Interviewer: A lone phenylalanine sits on a loop beside an otherwise helical site on our target, an addiction module toxin of the RelE/StbE family. The binder is a 116-residue nanobody.

The target is: MSYKLVFTKSYEKKLLKFLRKNRNLVEKYEKTIYILEKNPFHPSLRLHKLSGKLRDFHSVSIDMSYRIVIDFIIEDEKIIPINIGSHDEIY

The starting nanobody is: QLQLVESGGGLVQAGGSMRLSCAASGSILVYLMGWHRQAPGKQRELVAAIQLRTTNYDDSVKGRFTISRDNTKNTVYLQMNSLKVEDTAVYYCARSKIFDDTDIYWGQGTQVTVSS

The two are predicted to dock like this:
Amino acid sequence: MSYKLVFTKSYEKKLLKFLRKNRNLVEKYEKTIYILEKNPFHPSLRLHKLSGKLRDFHSVSIDMSYRIVIDFIIEDEKIIPINIGSHDEIY
Amino acid sequence: QLQLVESGGGLVQAGGSMRLSCAASGSILVYLMGWHRQAPGKQRELVAAIQLRTTNYDDSVKGRFTISRDNTKNTVYLQMNSLKVEDTAVYYCARSKIFDDTDIYWGQGTQVTVSS
């Protein structure tokens, strides 16, 4: 089951800023996005629903330190990335 | 290591349409991807570029050419409509680095010939 990734202008700005600070993560990010489009439930992504003010969103992992906050719209088979960063940076 | 393979070129009548494809051996999502062209006796020039959702075009092709990307196939496309004899050139796919353009990876090129 594959989902369509929808990039917003707001997220693209955050993404490019994040990758500028974390140039070594470009390949990991690309692999994460590839897996996310193919199978958002892949175990490596550690997909889970967030809590608190982000309770309507999910998180997927790039690695042990960094993650992507997504709007996971099951009924439309769409994934909308919202934010990217470490745990502290996204809350 | 990165390979870019263009296809879809050929001979077309003026006013016609053609779609070029650029298949990449690796991810192209965050990179600035571009189509360039080089006519005989001229310098290679940027025609269209795409990075994430942002596109831009040379003024000579605006409204006629559309660049697009399929991330699941690692493929960039150039849809060329209302072709003119002046569009005759070798078309090259290129990938630039995300934040600067000191390293550009080029494909081998595909010939587009527009006959009157």

How do they meet?

Designer: All structures and binding outcomes here are computational estimates, and none has been measured. Numbering runs sequentially along each chain, without an antibody scheme.

In the binder's CDR1, S27 touches target E30, L29 meets target F7 and I33, V30 lies against target L19 and Y29, and Y31 against target V26. In CDR2, L52 covers target E12, L15 and L16, while R53 reaches target F7 and T8. In CDR3, I98 touches target V26, and F99 rests on target L19 and R20.

Interviewer: Is the first step, F99Y, likely to hurt the interaction?

Designer: No, the predicted interaction stays about the same, so the start remains the current lead. The substitution adds a hydroxyl to the ring on target L19 and R20, but the variant's placement is too uncertain to interpret.

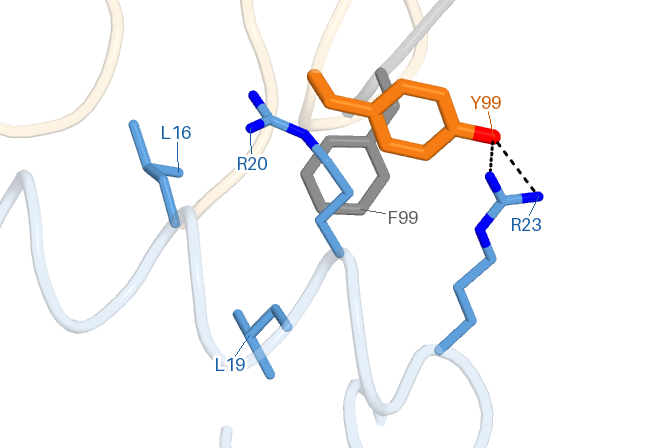
F99Y near target L16, L19, R20 and R23, with the old side chain gray, the new one orange and target residues blue. These views use one predicted model apiece and draw its polar contacts as dashes; some don't hold up in repeat predictions, and the text doesn't count them.

Interviewer: Does I98N reduce affinity?

Designer: No, predicted affinity increases, and this becomes the current lead. The polar asparagine touches target R23 instead of V26, and the binder shifts. Its Y31 gains a hydrogen bond to target E30, while Q51 meets target L16 and hydrogen-bonds to R20. Binder L29 leaves target I33, and F99 leaves target L19 and R20. The benefit may come from this broader repositioning.

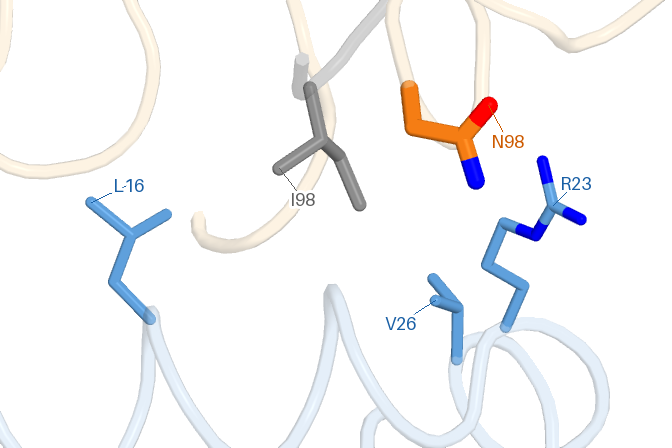
I98N with target L16, R23 and V26.

Interviewer: What does R53G do to complex formation?

Designer: Complex formation is predicted to be favored, and G53 carries forward. In the shifted pose, arginine touches target K9, hydrogen-bonds to the F7 backbone and forms a salt bridge with E12. Glycine only grazes E12. Lost contacts don't explain a gain, though the loop may settle more easily without the long side chain.

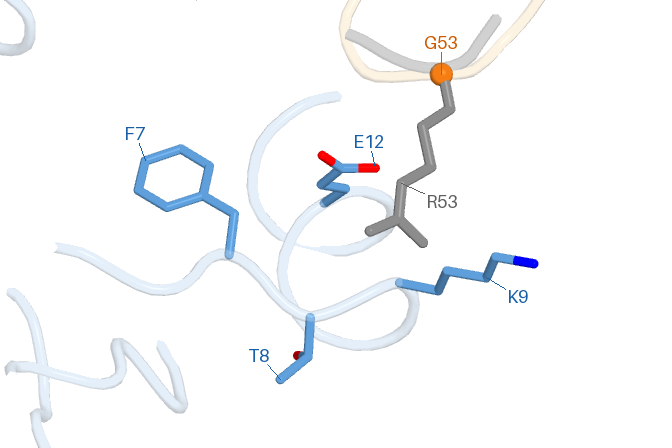
R53G with target F7, T8, K9 and E12.

Interviewer: Is binding lower or higher after S27N?

Designer: Far lower, by prediction, so S27 stays. Serine only brushes target E30, and the asparagine variant cannot be placed reliably, leaving the cause unclear.

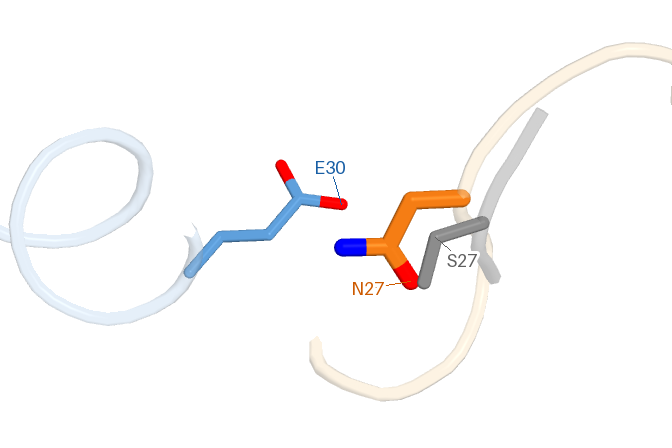
S27N near target E30, with the variant laid onto the earlier design's pose.

Interviewer: Does T54E+T55I weaken or strengthen the grip?

Designer: It strengthens the predicted grip, and both join the current lead. In CDR2, E54 keeps threonine's contact with target L16 and adds a salt bridge to R20. Position 55 has no lasting contact before or after. Binder L52 gains target F7 and E12, and the G53 backbone hydrogen-bonds to E12, while K97 and N98 loosen from target E27 and R23. The charge pair plausibly helps, but neither substitution is isolated.

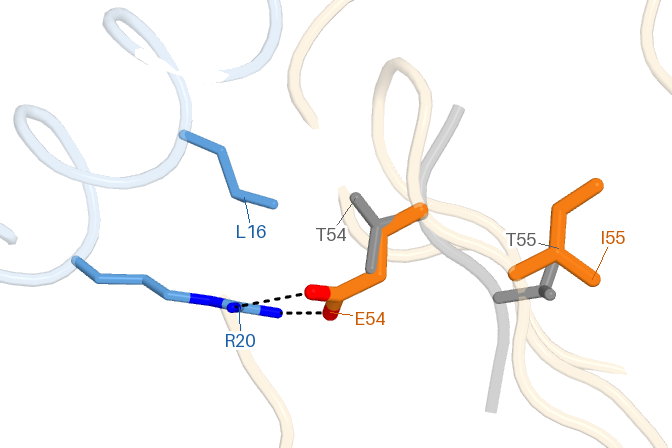
T54E+T55I with target L16 and R20.

Interviewer: With L52Y+N98F, would the binder hold on more firmly?

Designer: No, far less firmly in the prediction, and the pair is dropped. Y52 keeps target E12, L15 and L16 but loses F7. F98 spreads over target L19, R20, R23 and V26, where asparagine only skims R23. Tyrosine may be too bulky for leucine's place, though this step cannot separate the two effects.

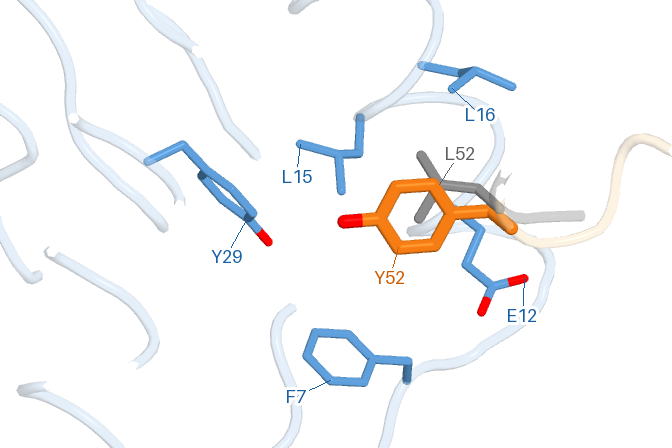
L52Y with target F7, E12, L15, L16 and Y29.

Interviewer: Is Q51V+E54Y+N98Q likely to hurt?

Designer: Yes, it is predicted to hurt badly, so the current lead stands. Binder Q51 and E54 both lie on target L16 beforehand, and tyrosine cannot reproduce the salt bridge to target R20. That may matter, but the new contacts are uncertain at all three positions.

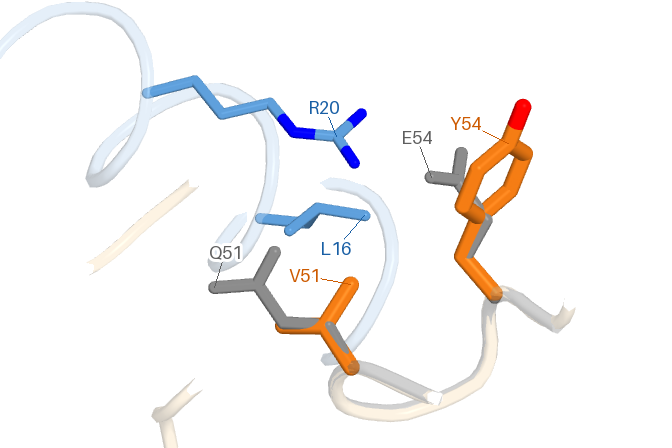
Q51V+E54Y near target L16 and R20, with the variant laid onto the earlier design's pose.

Interviewer: Does G53P+N56I+N98F reduce affinity?

Designer: No, computed affinity rises, and all three carry forward. P53 trades glycine's backbone hydrogen bond for packing against target E12 and K13, and may stiffen CDR2. F98 again covers target L19, R20, R23 and V26, whose aliphatic side chains and arginine stems can suit a ring. Position 56 has no stable contact either way, and binder L52 loses target F7. Since F98 is acceptable here, L52Y looks the likelier cause of the earlier pair's drop.

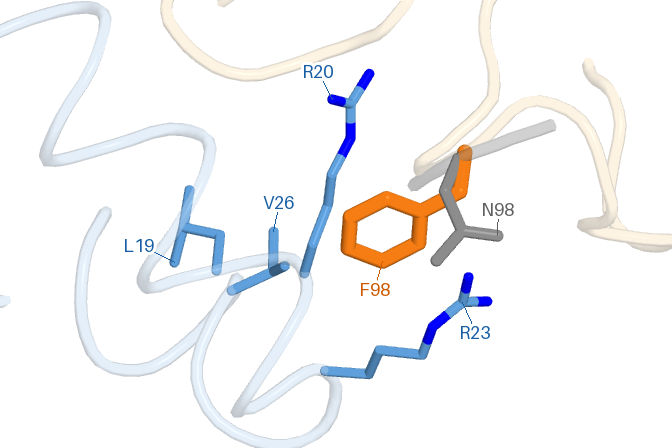
N98F with target L19, R20, R23 and V26.

Interviewer: What does the reversal I56N do to complex formation?

Designer: Complex formation is predicted to be strongly disfavored, so I56 stays. Neither residue steadily touches the target, yet the interface rearranges. Binder F99 gains target L19, R20 and R23, while Y31 loses target V26, F98 loses target R20, and K97 loses its salt bridge to target E27. Isoleucine may act indirectly, by supporting the shape of CDR2.

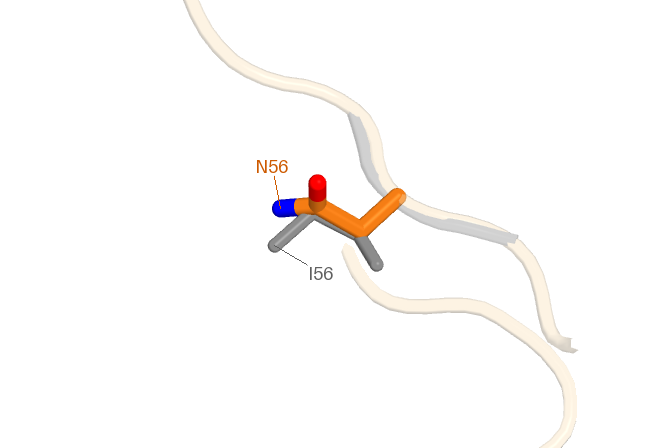
I56N, with the old binder laid onto the new pose and no target residue close enough to draw.

Interviewer: Is binding lower or higher after L32A+P53S+K97Y?

Designer: Neither; predicted binding is essentially the same, and the current lead remains. S53 replaces proline's packing with hydrogen bonds to target E12. Y97 keeps target V26 and swaps the E27 salt bridge for a hydrogen bond. Position 32 makes no regular contact in either form. CDR1 gains contacts with target E27, E30 and I33, but L52 loses target L15, and E54 loses target L16 and R20. The gains and losses may cancel.

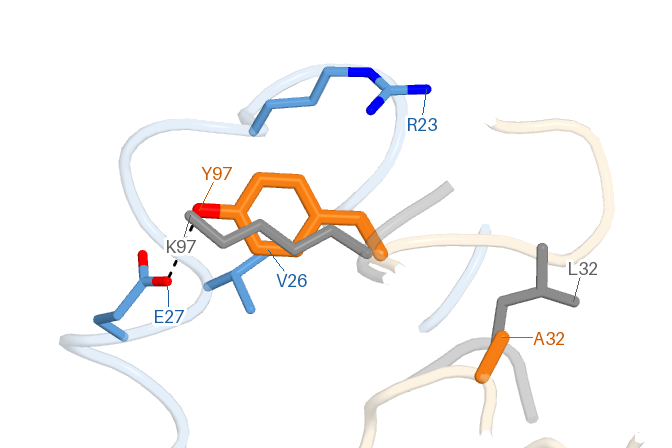
L32A+K97Y with target R23, V26 and E27.

Interviewer: Does F98L weaken or strengthen the grip?

Designer: It greatly weakens the modelled grip, so F98 stays. Leucine retains target L19 but gives up R20, R23 and V26. Elsewhere, binder N71 gains a hydrogen bond to target E12, while V30, Y31 and L52 lose target L19, V26 and E12, respectively. Hydrophobicity alone seems insufficient; the ring's breadth probably matters.

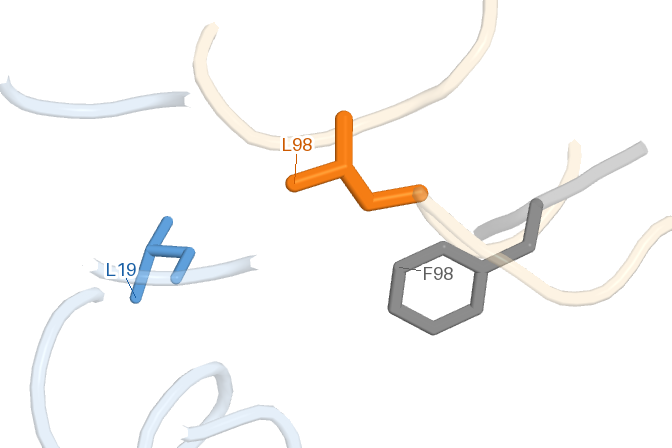
F98L near target L19, with the old binder laid onto the new pose.

Interviewer: Would S27K+V30M+Y31K give a firmer hold?

Designer: No, the expected hold is much weaker, and none is kept. K27 and K31 form salt bridges with target E37 and E30. However, tyrosine's packing on target V26 and hydrogen bond to E30 disappear, M30 loses valine's contact with target L19, and the other loops rearrange. The new charge pairs apparently cannot make up for the disturbed fit.

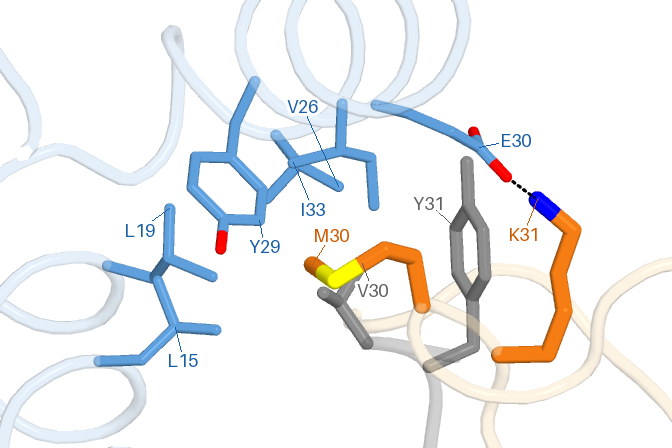
V30M+Y31K with target L15, L19, V26, Y29, E30 and I33.

Interviewer: Is F99Y likely to hurt in the current lead?

Designer: No, the predicted interaction is about the same, and F99 is retained. Neither ring has a lasting target contact here, which may be why the hydroxyl makes little difference.

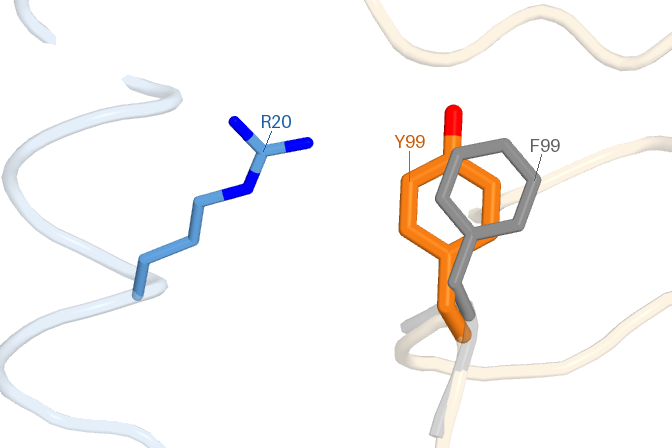
F99Y with target R20.

Interviewer: Does S27V+L29N+D100N reduce affinity?

Designer: Yes, predicted affinity falls sharply, so these are set aside. V27 grazes target E30 much as serine does. Polar N29 scarcely reaches target F7, where leucine sits against the ring, and neutral N100 loses aspartate's salt bridge from CDR3 to target R23. Either loss could matter, and position 27 could contribute too.

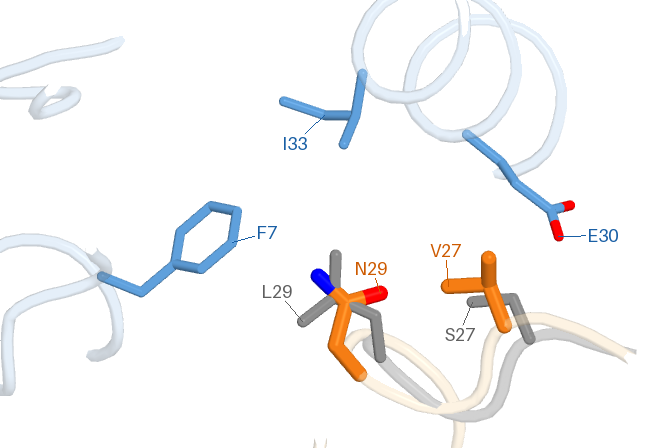
S27V+L29N with target F7, E30 and I33.

Interviewer: What is the forecast for complex formation with F98T?

Designer: It is predicted to be strongly disfavored, and the current lead holds. There is no dependable pose, but small, polar threonine seems unlikely to span target L19, R20, R23 and V26 as phenylalanine does.

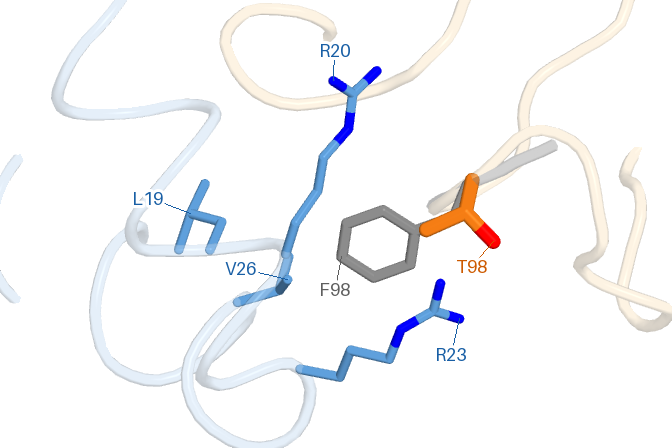
F98T near target L19, R20, R23 and V26, with the variant laid onto the earlier design's pose.

Interviewer: Is binding lower or higher after L52V+P53A+D100E?

Designer: Much lower, as computed, so none carries forward. Yet each position keeps its partners: V52 meets target E12, L15 and L16, A53 meets target E12 and K13, and E100 pairs with target R23. Binder E54 slips off target L16, but the contacts hardly explain so large a drop.

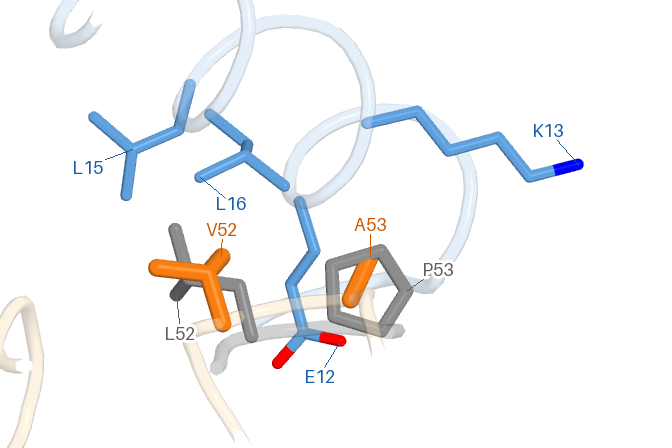
L52V+P53A with target E12, K13, L15 and L16.

Interviewer: Does Q51V+P53I+F98Y weaken or strengthen the grip?

Designer: It weakens the predicted grip severely, and the current lead stays. V51 still touches target L16, and I53 adds target K9 to E12 and K13. Y98, however, has no stable hold on phenylalanine's patch. Binder F99 picks up target R20, and Y31 loses target V26. The hydroxyl at 98 may be costly to bury, though the blame could be shared.

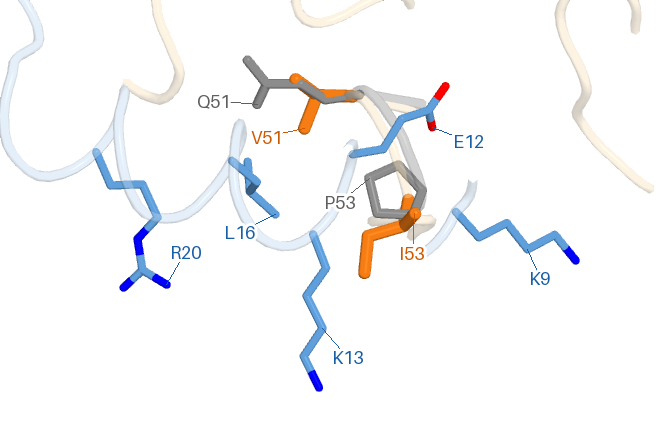
Q51V+P53I with target K9, E12, K13, L16 and R20.

Interviewer: Which design ranks best overall?

Designer: The one from the G53P+N56I+N98F step, which differs from the start by R53P+T54E+T55I+N56I+I98F. Its predicted binding is far better than the start's, and its interface is modelled with confidence.

Its sequence is: QLQLVESGGGLVQAGGSMRLSCAASGSILVYLMGWHRQAPGKQRELVAAIQLPEIIYDDSVKGRFTISRDNTKNTVYLQMNSLKVEDTAVYYCARSKFFDDTDIYWGQGTQVTVSS

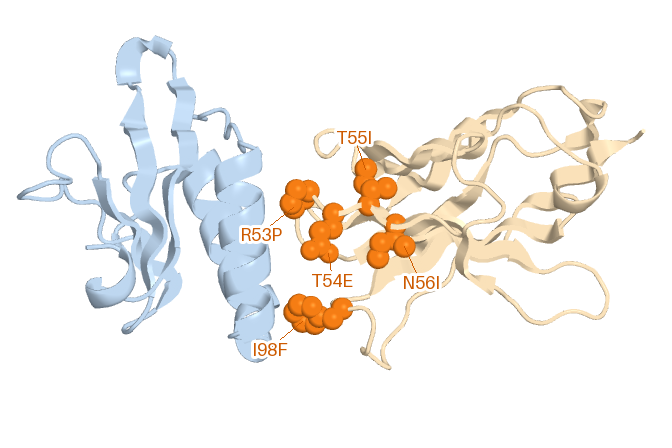
The whole final complex, with the target pale blue, the binder pale orange and side chains that differ from the start as orange spheres.

Interviewer: So what does this target want from a binder?

Designer: The predictions favor nonpolar packing along the helices, bordered by matching charges. In CDR3, that means phenylalanine at 98 across target L19, R20, R23 and V26. In CDR2, they favor leucine at 52 on target E12, L15 and L16, with Q51 alongside, proline at 53, and isoleucine at 56 despite its lack of direct contact. In CDR1, they favor aliphatic L29 on target F7, compact V30 on target L19 and Y29, and Y31 both covering target V26 and hydrogen-bonding to E30.

Around that packing, acidic binder residues E54 and D100 pair with target R20 and R23, while the binder's basic K97 and framework R69 pair with target E27 and E12. There is some latitude: position 99 accepts tyrosine, and L32A+P53S+K97Y is tolerated as a set.

The predictions argue against leucine or threonine in place of F98, asparagine at 27 or 56, and arginine at 53. Less certainly, because the evidence comes from combinations, they disfavor tyrosine at 52 or 98 and trading CDR1 packing for lysine salt bridges.